Q: Which surface of the target, an NADPH-dependent FMN reductase-like domain-containing protein, does this minibinder cover?

Target sequence: MANILATAGSNSSTSINFELVRYTVSLIEGHQVETRDLSKEDFPMYSKDLEDAHGIPPGIEGLHKRLREADGLVLSVNEHNGNPSAFTKNLLDWLSRKDRKFLEGLPILLLSASGGKRGAQSSREVVAKMITRFGAEVAAQWSLPSYYDNFDPEKGITDPELLEDHGRALDTFLAKL

Starting binder: SLPMTEKDKKRLEAVKEEIEAVLKNGLSSKAHEAVIAKLEAKGLLDDSEDSADVFFRLYLLAKQ

Computed backbone of the complex, before any changes:
Amino acid sequence: MANILATAGSNSSTSINFELVRYTVSLIEGHQVETRDLSKEDFPMYSKDLEDAHGIPPGIEGLHKRLREADGLVLSVNEHNGNPSAFTKNLLDWLSRKDRKFLEGLPILLLSASGGKRGAQSSREVVAKMITRFGAEVAAQWSLPSYYDNFDPEKGITDPELLEDHGRALDTFLAKL
Amino acid sequence: SLPMTEKDKKRLEAVKEEIEAVLKNGLSSKAHEAVIAKLEAKGLLDDSEDSADVFFRLYLLAKQ
């Protein structure tokens, strides 16, 4: 039995990536899962001046502690301009100032979703490179394309092939715990 | 329950027919594209937002 942290790289209160996280978590058995909604957290924009004056924000300290206690991370990221959102980038920047290797040895299931045919794949690939530099093991990665054709808020993934592919990614991640 | 902002009210008014169709027929990429196109044409779409999340928000507000 592992302790899994699950979250979306988004501060939107109605995040489709958070819906994918909730669905993914609903399929996990035999583990403790903490699903964390970051839309209720607000971190100041990282700057060296702010860090020098006030140190690491308490919210970053708390999240760092949870990441260090976790045996695995489920993370789904949105996409702005081919990249993760400014919120996600800022979060990773702050965490890296707290601890350069804040994801050391942590298996990660890295997901993404969008309304488009690529499912935010470009953002997911950027994040994959970043979190590896922070010590993470990207155990599996997968993208949900065309969210509104392939996902129902009550039923989850509705396309049989996507459902199978998502399940394989999830199983690969769970095998690393 | 989601609190409704003045921006939400303007958006829902602008896409009233499209959202009513979504409530009747369900979510789809076609509905998403139609709603977003109408918001964009009326200058009611913010570049800082994920359009898929905006559409989901309007659906949830209309459904509640």
């Amino acid at each position: 039995m592992a302790n899994i942290l699950a979250t979306a790289g988004s501060n939107s209160s109605t995040s489709i990536n958070f819906e994918l996280v909730r669905y993914t978590v609903s399929l996990i058995e035999g583990h403790q899962v903490e699903t964390r909604d970051l839309s209720k957290e607000d971190f100041p924009m990282y700057s060296k001046d702010l860090e020098d004056a006030h140190g690491i924000p308490p919210g970053i300290e708390g999240l760092h502690k949870r990441l260090r206690e976790a045996d695995g991370l489920v993370l789904s990221v949105n996409e702005h301009n081919g990249n993760p959102s400014a919120f996600t980038k800022n979060l990773l920047d702050w965490l890296s100032r707290k601890d350069r290797k804040f994801l050391e040895g942590l298996p990660i299931l890295l997901l993404s979703a969008s309304g488009g045919k690529r499912g935010a794949q470009s953002s997911r690939e950027v994040v994959a490179k970043m979190i590896t530099r922070f010590g993470a093991e990207v155990a599996a990665q997968w993208s949900l394309p065309s969210y509104y054709d392939n996902f129902d808020p009550e039923k989850g993934i509705t396309d049989p092939e996507l459902l199978e592919d998502h399940g394989r990614a999830l199983d690969t991640f769970l095998a690393k715990l | 329950s989601l609190p409704m902002t003045e921006k939400d009210k303007k958006r829902l008014e602008a896409v009233k027919e499209e959202i009513e169709a979504v409530l009747k027929n369900g979510l789809s990429s076609k509905a998403h594209e139609a709603v977003i196109a109408k918001l964009e044409a009326k200058g009611l779409l913010d570049d800082s937002e994920d359009s898929a999340d905006v559409f989901f928000r309007l659906y949830l507000l209309a459904k509640q």

A: It covers the target's loop and helix from Ser12 to Glu19, plus a neighbouring patch around Tyr148, Asp149 and Pro153. The binder's third helix spans both areas, while its second helix and the preceding loop meet the Tyr148 patch. All structures and outcomes here are computed, not measured.

Q: What does Ser28Lys/Ala52Tyr do to the binder?

A: It scores below the starting design, with no reliable pose predicted. Binder Ser28 only grazes the target, whereas Ala52, in the third helix, rests on target Ile16 and hydrogen-bonds through its backbone to Tyr148. Tyrosine may be too bulky there, but either change could be responsible.

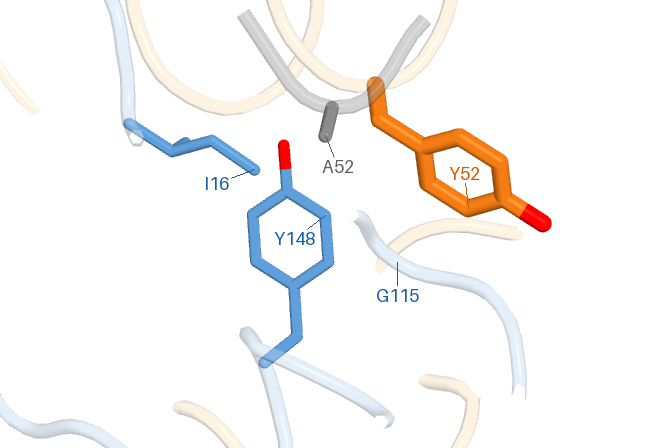
Ala52Tyr beside target Ile16, Gly115 and Tyr148, with the old side chain gray, the new one orange and target residues blue. These views use one predicted model apiece and draw its polar contacts as dashes; the text follows the consensus of the predictions, so the two can differ.

Q: What about His32Tyr, in the second helix?

A: This variant is predicted to bind better and becomes the best design so far. Histidine lies against target Tyr148; tyrosine keeps that contact and also reaches Gly115. The longer aromatic side chain probably fills the space more completely.

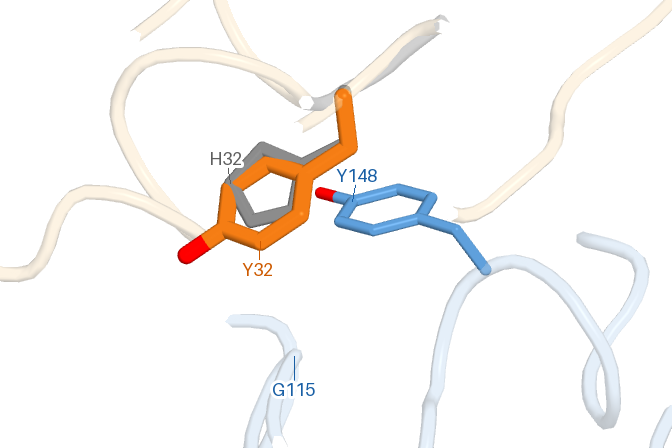
His32Tyr with target Gly115 and Tyr148.

Q: And Leu27Ile, in the loop before that helix?

A: It scores far below the best design so far. Leucine nestles against target Tyr148 and Pro153, but with isoleucine the binder cannot be placed reliably. Branching next to the backbone may fit this spot poorly, and leucine stays.

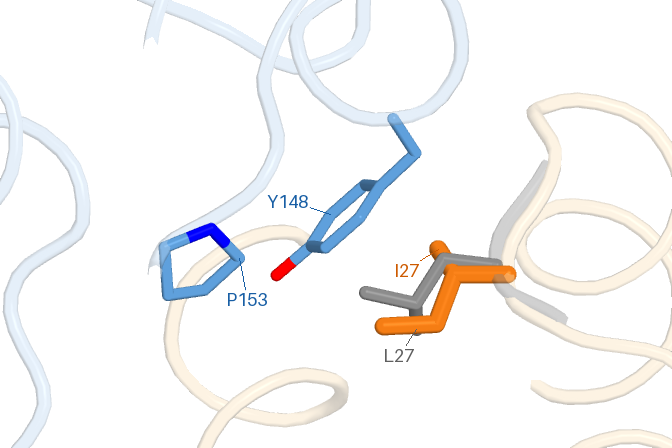
Leu27Ile with target Tyr148 and Pro153.

Q: How does Tyr32Val fare?

A: Predicted binding is much worse, and no dependable complex emerges. Valine is presumably too short to span target Gly115 and Tyr148 as the ring does.

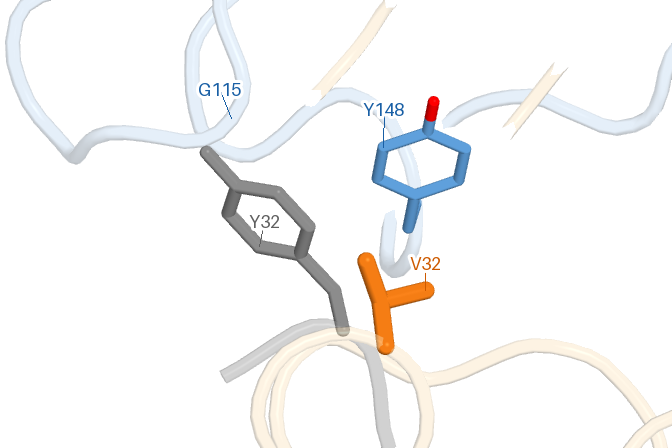
Tyr32Val with target Gly115 and Tyr148.

Q: And Tyr32Phe?

A: It scores below tyrosine, which is retained. Phenylalanine still touches target Gly115 and Tyr148, so the contacts don't explain the drop. The hydroxyl seems to contribute, although no hydrogen bond from it to the target is modelled.

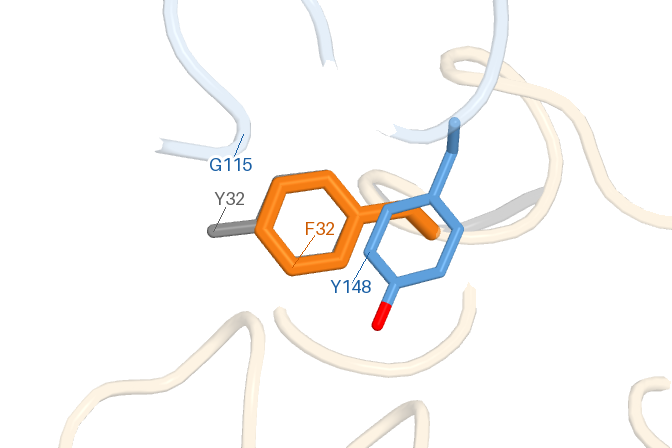
Tyr32Phe with target Gly115 and Tyr148.

Q: What happens with Phe56Met, in the third helix?

A: It is predicted to bind worse and is dropped. Phenylalanine covers target Thr14, Ile16 and Glu19, with a backbone hydrogen bond to Tyr148; methionine just leans on Thr14 and Tyr148. Binder Leu2 and Arg57 also lose Thr14. New hydrogen bonds elsewhere, to target Asp149 and Asn81, apparently don't compensate.

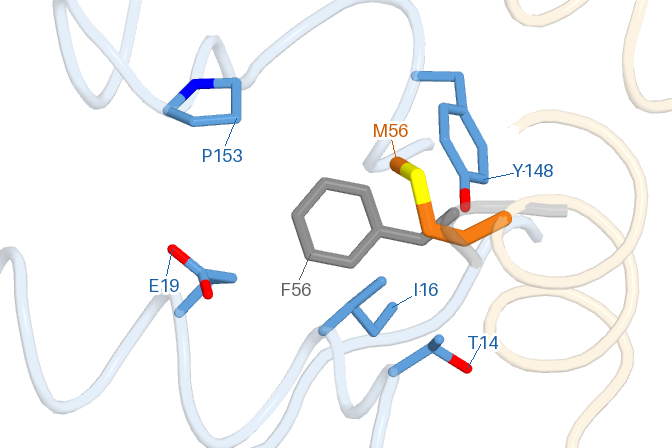
Phe56Met with target Thr14, Ile16, Glu19 and Tyr148.

Q: And the pair Ser48Asp/Phe56Met?

A: It scores about level with the best design so far and isn't adopted. Binder loop position 48 only brushes target His80 with either residue. Methionine again loses target Ile16 and Glu19, but now keeps the backbone bond to Tyr148. Aspartate appears to offset methionine's cost, though its own contacts don't show how.

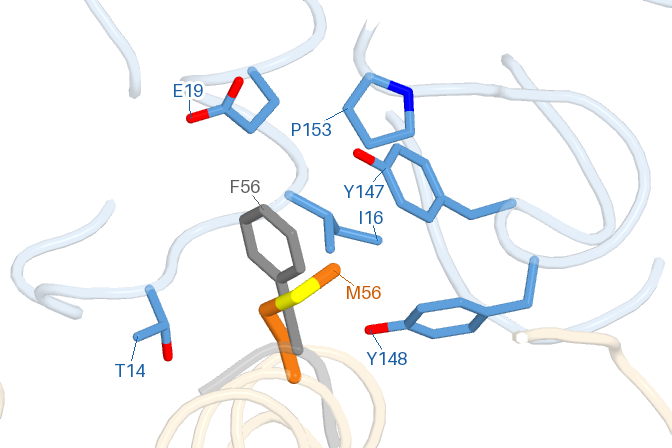
Phe56Met in the paired variant, with target Thr14, Ile16, Glu19 and Tyr148.

Q: What does Leu27Tyr do?

A: It scores above the best design so far and is carried forward alongside Tyr32. Tyrosine preserves leucine's contacts with target Tyr148 and Pro153 and adds a hydrogen bond to the backbone of Phe151. Aromatic rings sit well against proline, and that packing combined with a polar anchor plausibly explains the gain.

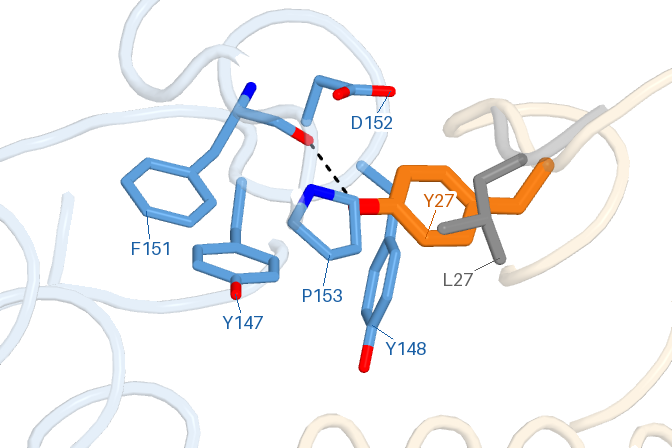
Leu27Tyr with target Tyr148, Phe151 and Pro153.

Q: How about Asp53Glu, in the third helix?

A: This variant is predicted to bind far worse, with no trustworthy pose. Aspartate tucks against target Ser12, Thr14 and Ser15. It hydrogen-bonds to Ser12 and the Ile16 backbone, while its own backbone bonds to Thr14. Glutamate has the same charge, so its extra length probably disrupts this close fit.

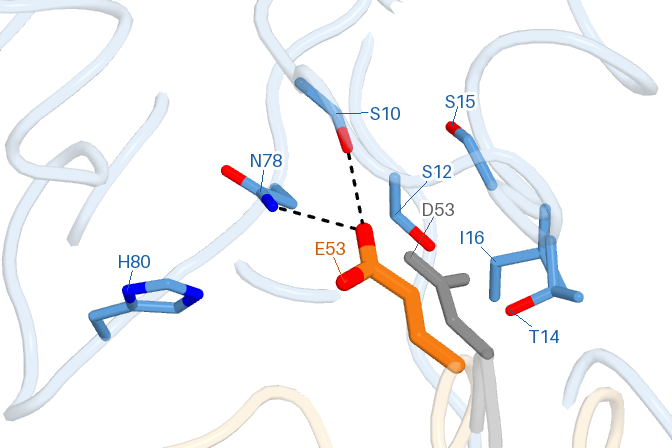
Asp53Glu with target Ser12, Thr14, Ser15 and Ile16.

Q: What comes of Ser28Asn/Phe56His?

A: Predicted binding is better, and both changes join the best design so far. Histidine retains phenylalanine's contacts with target Thr14, Ile16, Glu19 and Tyr148, and its polar ring adds a hydrogen bond to the Thr14 backbone. Binder Asn28, like serine, only skims target Tyr148 and Asp149. The new bond is a plausible reason, but neither change is isolated.

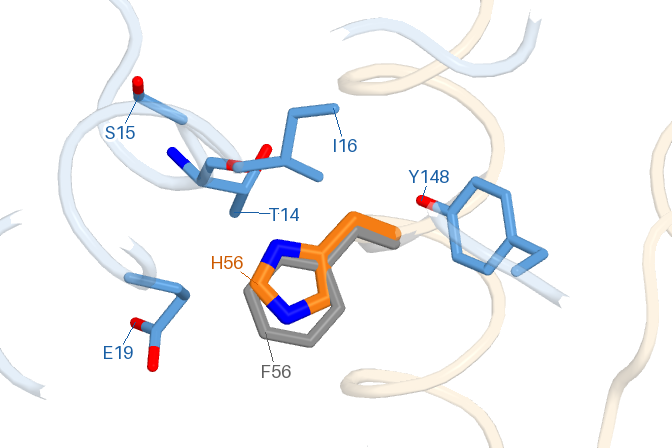
Phe56His with target Thr14, Ile16, Glu19 and Tyr148.

Q: And Tyr27Met/His56Met?

A: That pair scores far below the best design so far. Binder Met27 keeps target Tyr148 but loses Pro153 and the bond to Phe151. Binder Met56 gives up target Ile16, Glu19 and the bond to Thr14. Flexible chains seem poor substitutes for these polar rings, though each one's share is unclear.

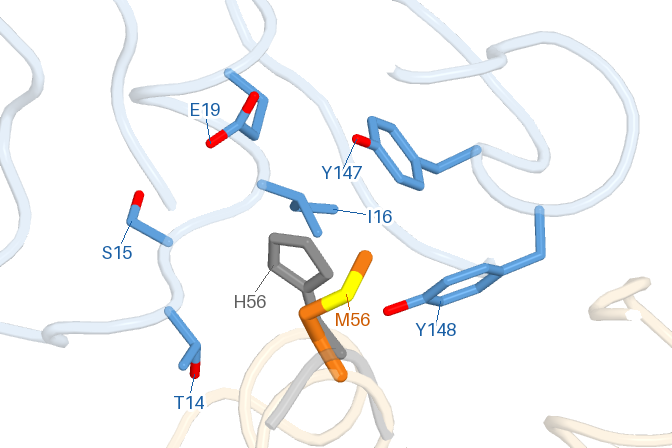
His56Met with target Thr14, Ile16, Glu19 and Tyr148.

Q: What about Arg57Gln, in the third helix?

A: It is expected to bind worse, so arginine stays. Both side chains touch target Thr14, but with glutamine, binder Asp53 and His56 no longer pack against that residue. Arginine may help seat the helix on the target loop.

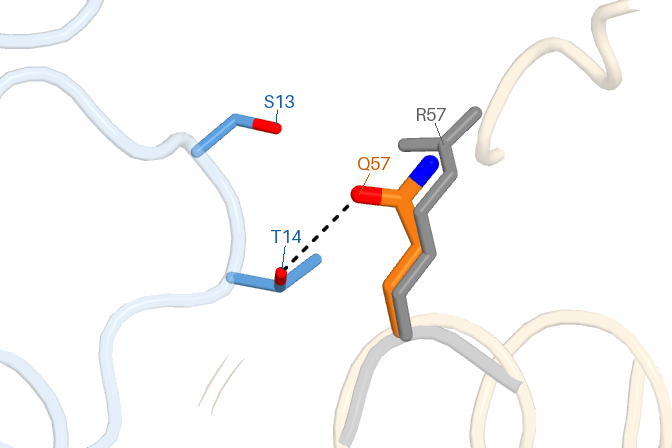
Arg57Gln with target Ser13 and Thr14.

Q: How does Glu49Arg do, in the loop before that helix?

A: It scores about the same, and glutamate is kept. Arginine rests against target His80, which glutamate hardly reaches. Binder Asp50 gains a hydrogen bond to His80, and binder Tyr59 meets target Pro153, yet these additions bring no clear predicted benefit.

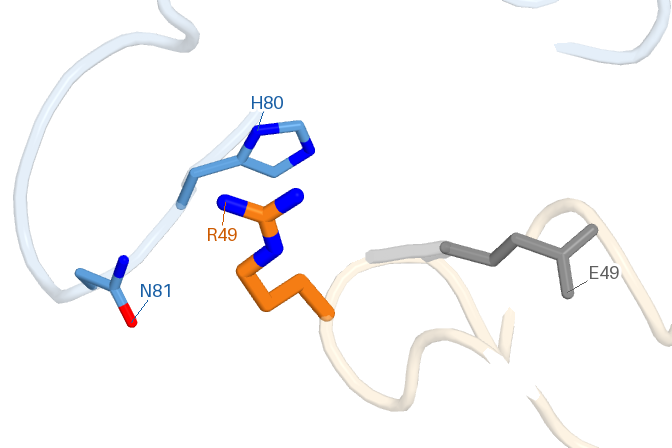
Glu49Arg with target His80 and Asn81, the old binder laid onto the new pose.

Q: And Phe55Met/Leu60Val, both in the third helix?

A: The variant scores below the best design so far. Binder position 55 still meets target Tyr148, and position 60 still meets Thr14. Elsewhere, binder Tyr27 trades its bond to target Phe151 for contacts with Tyr147 and Asp152, and binder Asn28 gains a backbone bond to target Tyr148. Binder Ser29 loses its backbone bond to target Asp149, and Tyr32 leaves target Gly115. The smaller side chains may let the binder settle less favorably.

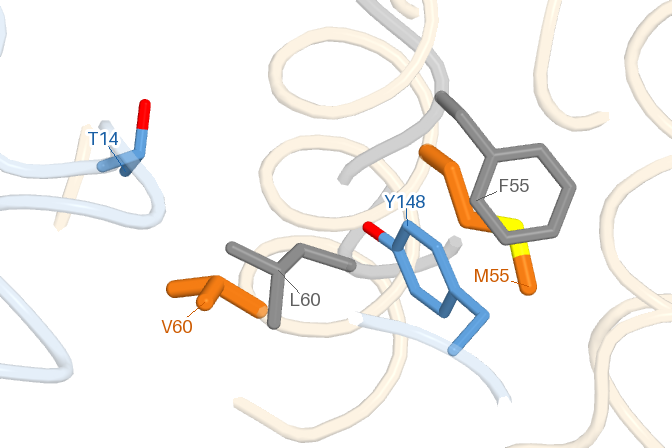
Phe55Met/Leu60Val with target Thr14 and Tyr148.

Q: What does Glu49Asp/Asp50Leu give?

A: Much worse predicted binding. Binder Asp49 has no stable contact, and Leu50 replaces a hydrogen bond to target Asn78 with packing against Asn78 and His80. Despite some new contacts elsewhere, binder Tyr27 loses its bond to target Phe151, and Tyr32 loses target Gly115. A greasy side chain may suit this polar patch poorly, but the changes can't be separated.

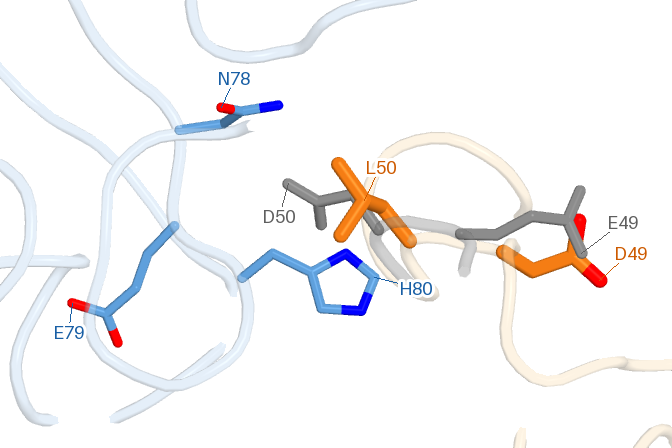
Glu49Asp/Asp50Leu with target Asn78, Glu79 and His80.

Q: And Tyr32Ser?

A: It scores far below the best design so far, leaving the binder's placement uncertain. Serine offers a hydroxyl but no ring to lie against target Gly115 and Tyr148, which suggests that a hydroxyl alone is insufficient.

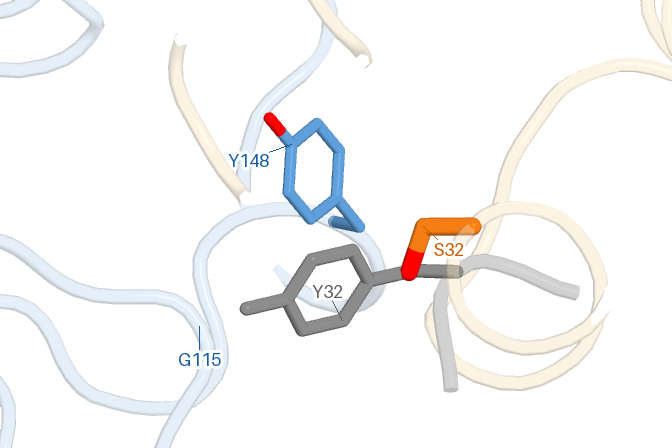
Tyr32Ser with target Gly115 and Tyr148.

Q: Which design is best overall?

A: The one carrying Leu27Tyr/Ser28Asn/His32Tyr/Phe56His. It scores far above the start, and its interface is confidently predicted.

Final binder: SLPMTEKDKKRLEAVKEEIEAVLKNGYNSKAYEAVIAKLEAKGLLDDSEDSADVFHRLYLLAKQ

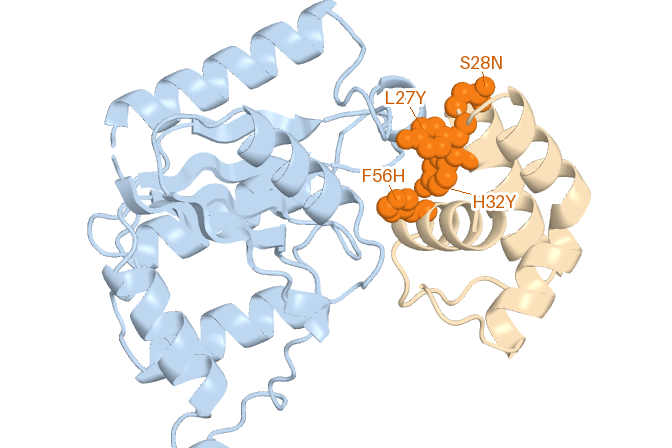
The final complex, with the target pale blue, the binder pale orange and side chains that differ from the start as orange spheres.

Q: So what does this target want from a binder?

A: The predictions favor rings around target Tyr148: tyrosine at binder position 27, reaching target Pro153 and the Phe151 backbone, and tyrosine at 32, reaching target Gly115. Nearby, binder Ser29 hydrogen-bonds to target Asp149. Against the target's Thr14 loop, they favor a short aspartate at 53, arginine at 57 and a ring at 56, with histidine scoring best in the company of Asn28. Paired changes more tentatively support keeping binder Asp50, a small Ala52, Phe55 and Leu60.

They disfavor isoleucine at 27, small residues at 32 and glutamate at 53, while methionine at 56 at best breaks even. Similar chemistry is no guarantee at these positions, where length and shape appear to matter too.